The target was the Hypervirulence associated protein TUDOR domain-containing protein.

Target sequence: MAEQEFHTGDHVSWASHSGRAYGVVREKLTERTHVRGHAVNASPQEPQYRIRNDDSGRDVAHRPEVLRHEPQ

Starting nanobody, numbered sequentially rather than by an antibody scheme: QVQLVESGGGLVQPGGSLRLSCAASGFTFSGAFLTWVRQAPGKGPEWIADIFGDRTWYRDDSTKGRFTISRDNAKNTLYLQMTSLKPEDTALYYCTATVFDGPDSDGGLMYRGPGTQVTVSS

All structures and outcomes described here were predicted by a model, and none was measured in the laboratory.

The first variant changed threonine 98 to serine and phenylalanine 100 to methionine in the binder's third hypervariable loop, CDR3. Thr98 had rested against target Ala15, and Phe100 against target Ala15, Ser16 and His17. Together, the edits were predicted to impair binding severely. No reliable bound arrangement emerged. Lost packing was a plausible cause, though neither edit could be blamed separately.

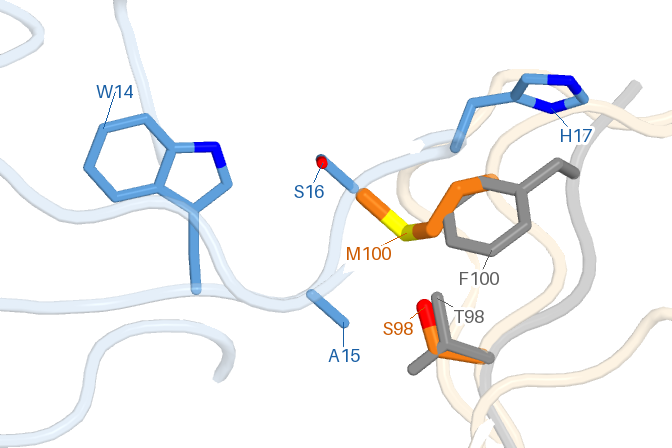
Threonine 98 to serine and phenylalanine 100 to methionine, overlaid on the earlier pose, with old side chains gray, new ones orange and target Trp14, Ala15, Ser16 and His17 blue. The close-ups each come from a single predicted structure, whose polar contacts are dashed; the text goes by what most predictions agree on, which may be fewer bonds.

The starting design remained the incumbent, the best so far. The next variant changed only phenylalanine 100 to valine, replacing the ring that lay along target Ala15 to His17. Predicted binding was greatly impaired. The binder could not be placed with confidence, suggesting that a short hydrophobic side chain could not replace a broad ring.

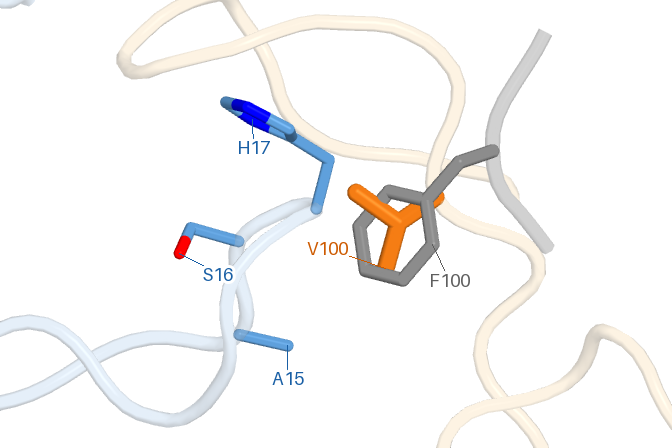
Phenylalanine 100 to valine, beside target Ala15, Ser16 and His17.

Another edit facing that target stretch took phenylalanine 100 to threonine. This too was predicted to impair binding sharply. The complex was uncertain, and threonine, branched like valine, probably lacked the same reach.

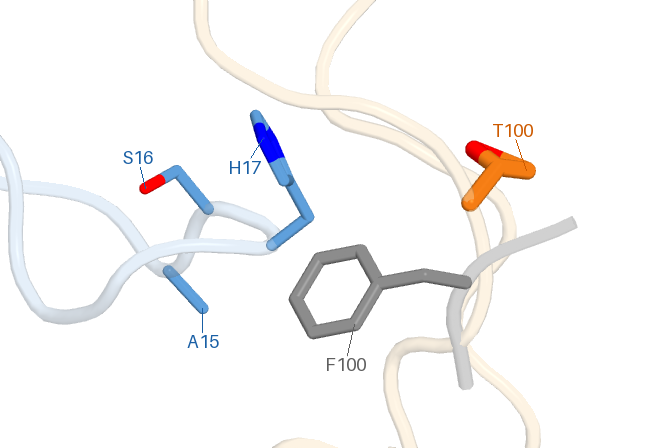
Phenylalanine 100 to threonine, with target Ala15, Ser16 and His17.

Phenylalanine 33 to glutamine, in CDR1, was paired with threonine 98 to tryptophan. Both original residues touched target Ala15, and Phe33 also met target Gly19 and Arg20. The model predicted heavily impaired binding and gave no dependable complex. Removing one ring may have cost packing, or adding a larger one may have caused crowding.

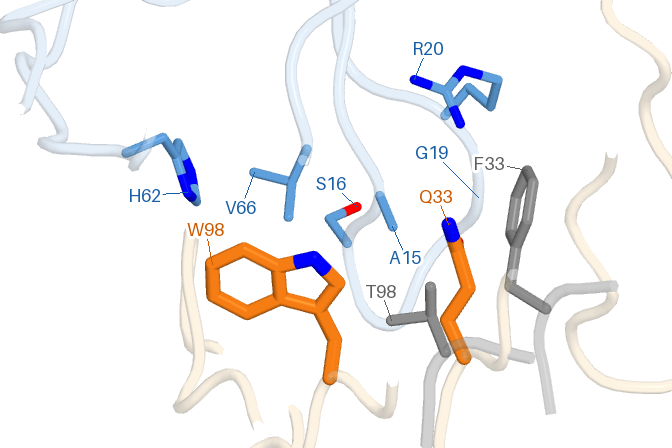
Phenylalanine 33 to glutamine and threonine 98 to tryptophan, among target Ala15, Gly19, Arg20, His62 and Val66.

In CDR3, glycine 107 to aspartate altered a residue that only grazed target Ala15 and His62. The edit was predicted to impair binding. New contacts could not be assigned, but a short, charged side chain may have been costly to shield from water here.

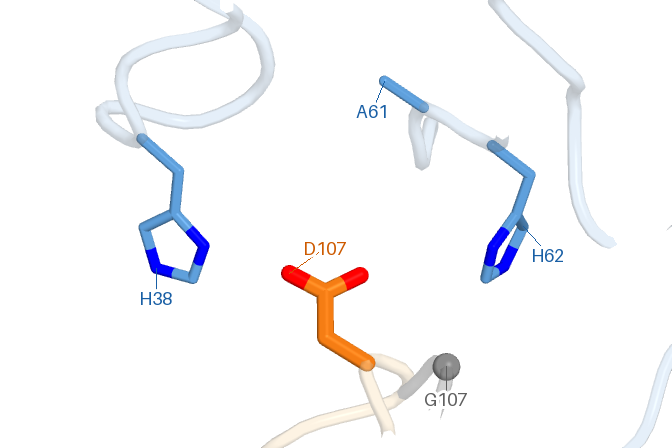
Glycine 107 to aspartate, near target His38, Ala61 and His62.

The edit of threonine 35 to tryptophan fell in CDR1, where the threonine had brushed target Arg68. A large impairment of binding was predicted. No convincing complex formed, perhaps because the bulky indole ring had too little room.

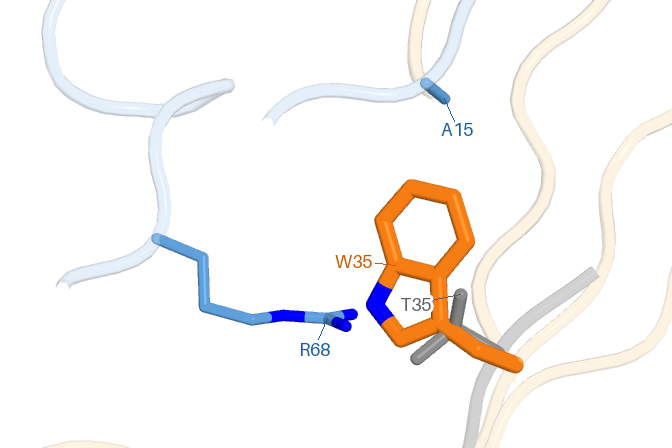
Threonine 35 to tryptophan, overlaid on the earlier pose beside target Ala15 and Arg68.

In CDR2, phenylalanine 52 to asparagine replaced a ring lying against target His17, Ser18 and Gly19. This was predicted to impair binding. The binder's placement became doubtful, and a small polar amide probably covered this target loop poorly.

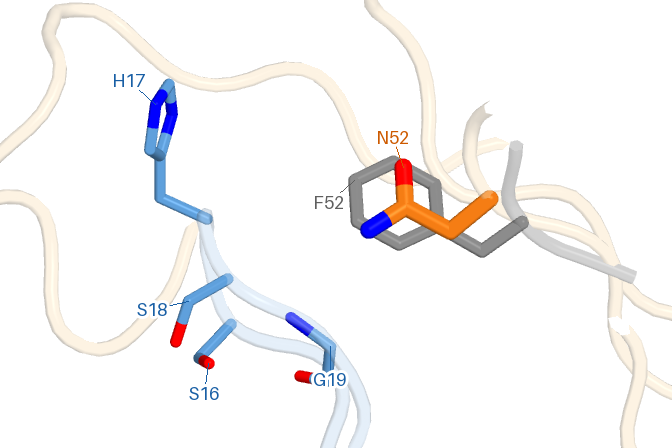
Phenylalanine 52 to asparagine, beside target Ser16 through Gly19.

Phenylalanine 52 to leucine changed the same contact with target His17 to Gly19. Predicted binding was essentially unchanged, and the incumbent stayed. Leu52 packed against target Ser18, suggesting that hydrophobic bulk could serve here without an aromatic ring.

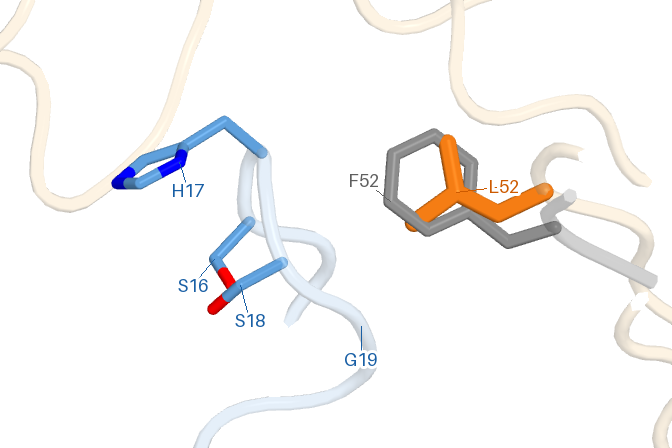
Phenylalanine 52 to leucine, with target Ser16 through Gly19.

The next variant combined aspartate 50 to glutamine with phenylalanine 52 to histidine, both in CDR2. Asp50 had formed salt bridges with target Arg20 and Arg68, while Phe52 covered target His17 to Gly19. The pair was predicted to impair binding greatly. No trustworthy arrangement was found. Losing the negative charge opposite the arginines was a reasonable explanation, but the histidine could also have contributed.

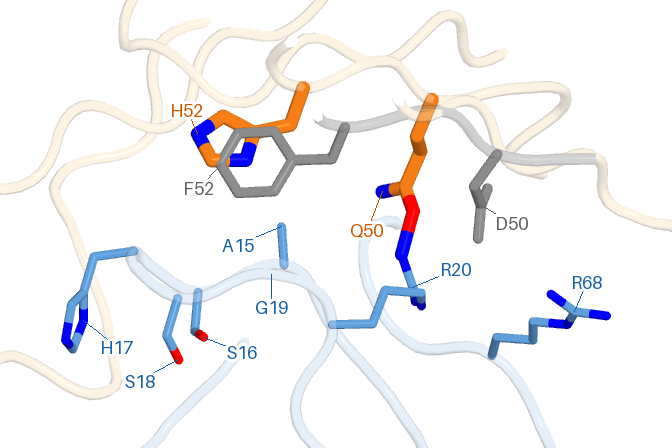
Aspartate 50 to glutamine and phenylalanine 52 to histidine, near target Ala15 through Arg20 and Arg68.

Back in CDR3, phenylalanine 100 to serine replaced the ring over target Ala15, Ser16 and His17. Binding was predicted to be severely impaired. The complex was again unresolved, consistent with a need for a large, flat packing surface at this position.

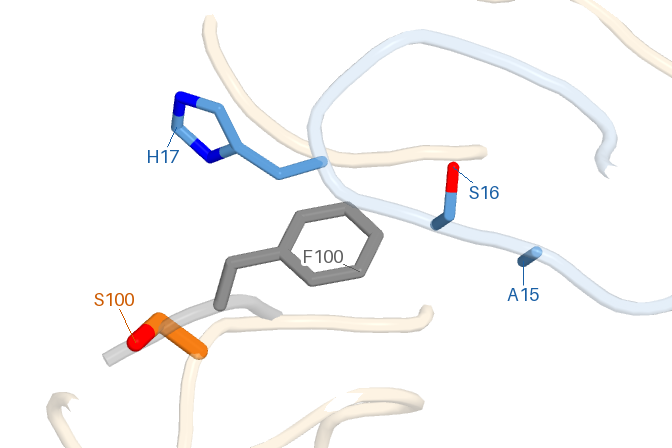
Phenylalanine 100 to serine, overlaid on the earlier pose with target Ala15, Ser16 and His17.

Phenylalanine 52 to threonine revisited the binder's contact with target His17, Ser18 and Gly19. The prediction was for impaired binding. No clear placement emerged, and threonine, like asparagine, seemed too small or too polar to do what leucine had done.

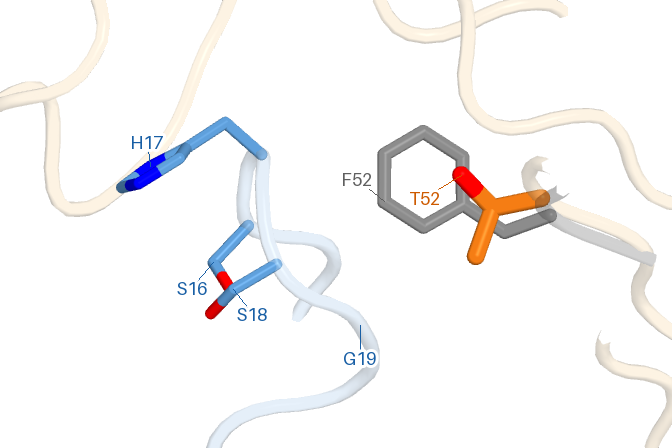
Phenylalanine 52 to threonine, near target Ser16 through Gly19.

Glycine 107 to arginine put a long, positive side chain where the binder had lightly touched target Ala15 and His62. Binding was predicted to stay about the same, so the edit was not kept. Arg107 packed against target His38, binder Ser105 gained contact with target His17, and binder Asp106 made a backbone hydrogen bond with target His62. There was apparently room for a large residue, though the cost of confining a flexible, charged one may have offset these gains.

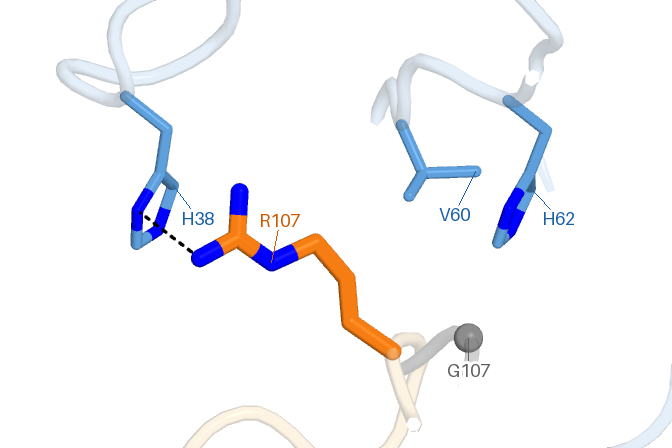
Glycine 107 to arginine, beside target His38, Val60 and His62.

Next door in CDR3, glycine 108 to alanine added a methyl group to a residue with no persistent target contact. This was predicted to impair binding. The bound arrangement became uncertain, and contacts did not explain why. The loop may have needed a backbone shape that glycine adopts more easily.

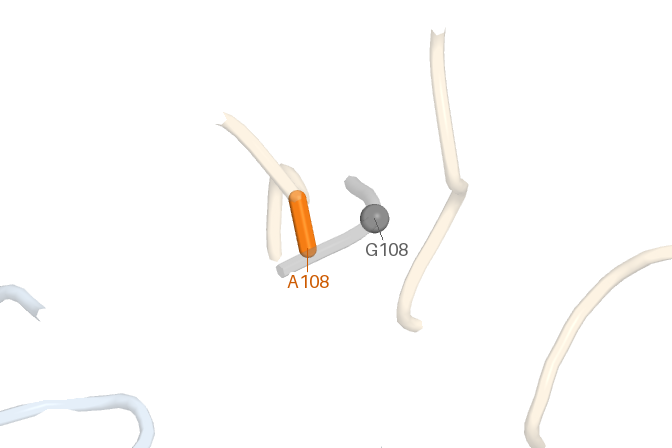
Glycine 108 to alanine, with no target residue close enough to draw.

Glycine 107 to tyrosine returned to the position that skimmed target Ala15 and His62. The edit was predicted to improve binding, and this variant became the incumbent. Tyr107 packed against target His38, Val60 and His62 and hydrogen-bonded to the backbone of target Ala61. Binder Asp104 gained a salt bridge with target Arg36 and a hydrogen bond to target His38. The backbones of binder Ser105 and target His17 also formed a hydrogen bond, while binder Phe52 lost touch with target Ser18. The rigid, uncharged ring probably filled unused space and helped settle the surrounding loop.

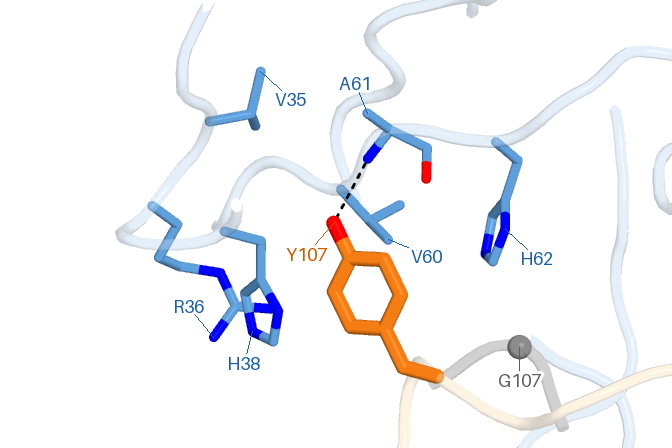
Glycine 107 to tyrosine, among target Val35, Arg36, His38, Val60, Ala61 and His62.

With Tyr107 retained, serine 105 to methionine changed a CDR3 residue that lay against target His17 and shared a backbone hydrogen bond with it. The model predicted impaired binding, and the edit was dropped. Met105 preserved those interactions, and binder Phe52 regained target Ser18, so the contacts left the result unexplained.

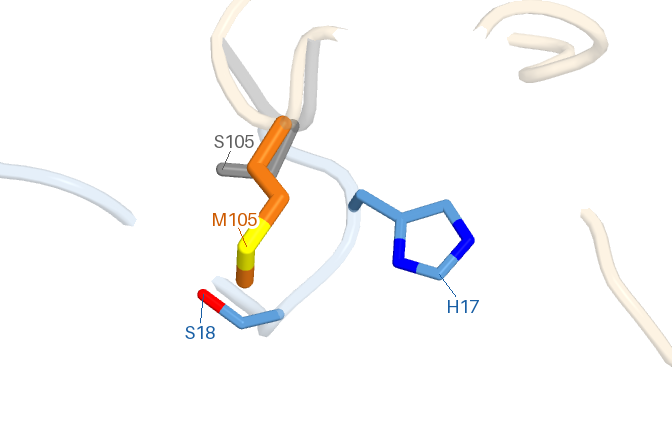
Serine 105 to methionine, beside target His17 and Ser18.

Phenylalanine 33 to tyrosine added a hydroxyl to the CDR1 ring resting on target Ala15, Gly19 and Arg20. Predicted binding improved, and the edit joined Tyr107 in the incumbent. Tyr33 kept the same packing partners. Elsewhere, binder Phe52 recovered contact with target Ser18, and binder Asp106 lost a salt bridge with target Arg36. These shifts did not clearly account for the gain, although a hydroxyl might have suited the polar surroundings.

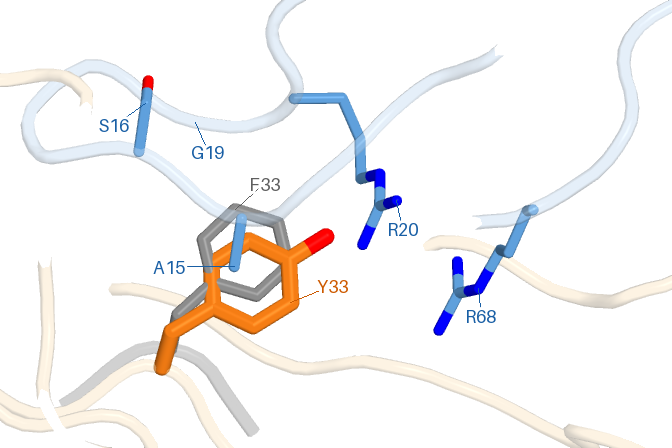
Phenylalanine 33 to tyrosine, with target Ala15, Ser16, Gly19, Arg20 and Arg68.

On that incumbent, aspartate 101 to leucine was combined with methionine 110 to aspartate, both in CDR3. Asp101 had made no lasting target contact, whereas Met110 lay against target Glu65 and Val66. The pair was predicted to improve binding, and both edits were kept. Leu101 packed against target His38. Asp110 nestled against target His62, Arg63 and Val66, hydrogen-bonding to His62 and the Arg63 backbone. Binder Tyr107 extended its packing to target Val35 and Arg36, and the binder's framework Pro45 reached target Gln4. Meanwhile, binder Phe52 lost target Ser18 and Gly19, and binder Asp104 lost its hydrogen bond to target His38. Both the added hydrophobic cover and the new hydrogen bonds could have helped, but neither edit was tried alone.

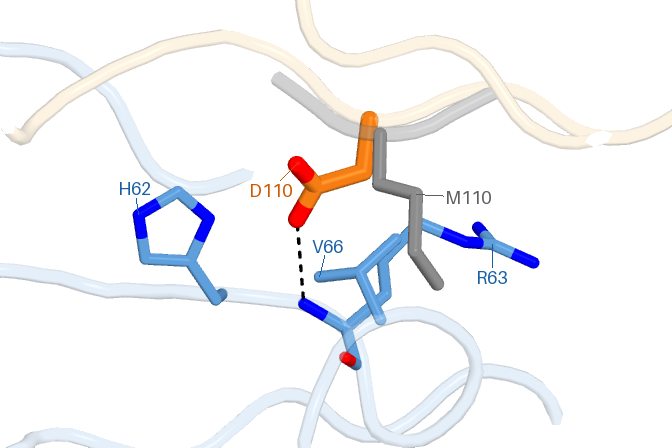
Methionine 110 to aspartate, with the old binder overlaid on the new pose beside target His62, Arg63 and Val66.

This variant was the best overall, carrying phenylalanine 33 to tyrosine, aspartate 101 to leucine, glycine 107 to tyrosine and methionine 110 to aspartate. Together these were predicted to improve binding greatly over the start, with a confidently modelled interface.

Final sequence: QVQLVESGGGLVQPGGSLRLSCAASGFTFSGAYLTWVRQAPGKGPEWIADIFGDRTWYRDDSTKGRFTISRDNAKNTLYLQMTSLKPEDTALYYCTATVFLGPDSDYGLDYRGPGTQVTVSS

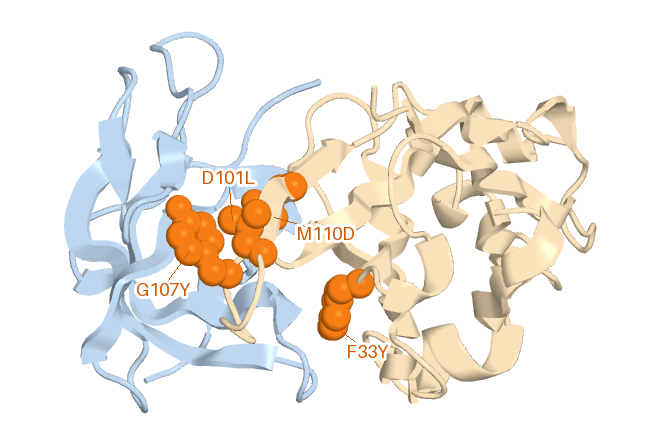
The whole final complex, with the target pale blue, the binder pale orange and side chains that differ from the start as orange spheres.

The predictions favored a binder that covered target Ala15 to Gly19 with large, mostly aromatic side chains. Binder Phe100 appeared especially important, since every variant replacing it fared far worse. Position 33 preferred tyrosine to phenylalanine, while position 52 accepted phenylalanine or leucine. The target patch around His38 and Val60 was best served by tyrosine at binder position 107, where arginine brought no net benefit. Binder Leu101 and Asp110 were favored as a pair, one packing against target His38 and the other hydrogen-bonding to target His62 and Arg63. Keeping binder Asp50 opposite target Arg68, and binder Thr98 against target Ala15, also looked prudent, although neither was edited alone.

The predictions disfavored smaller, nonaromatic residues at binder position 100, small polar ones at 52, tryptophan at 35, methionine at 105 and aspartate at 107. They also favored leaving binder Gly108 in place, even though it made no steady contact with the target.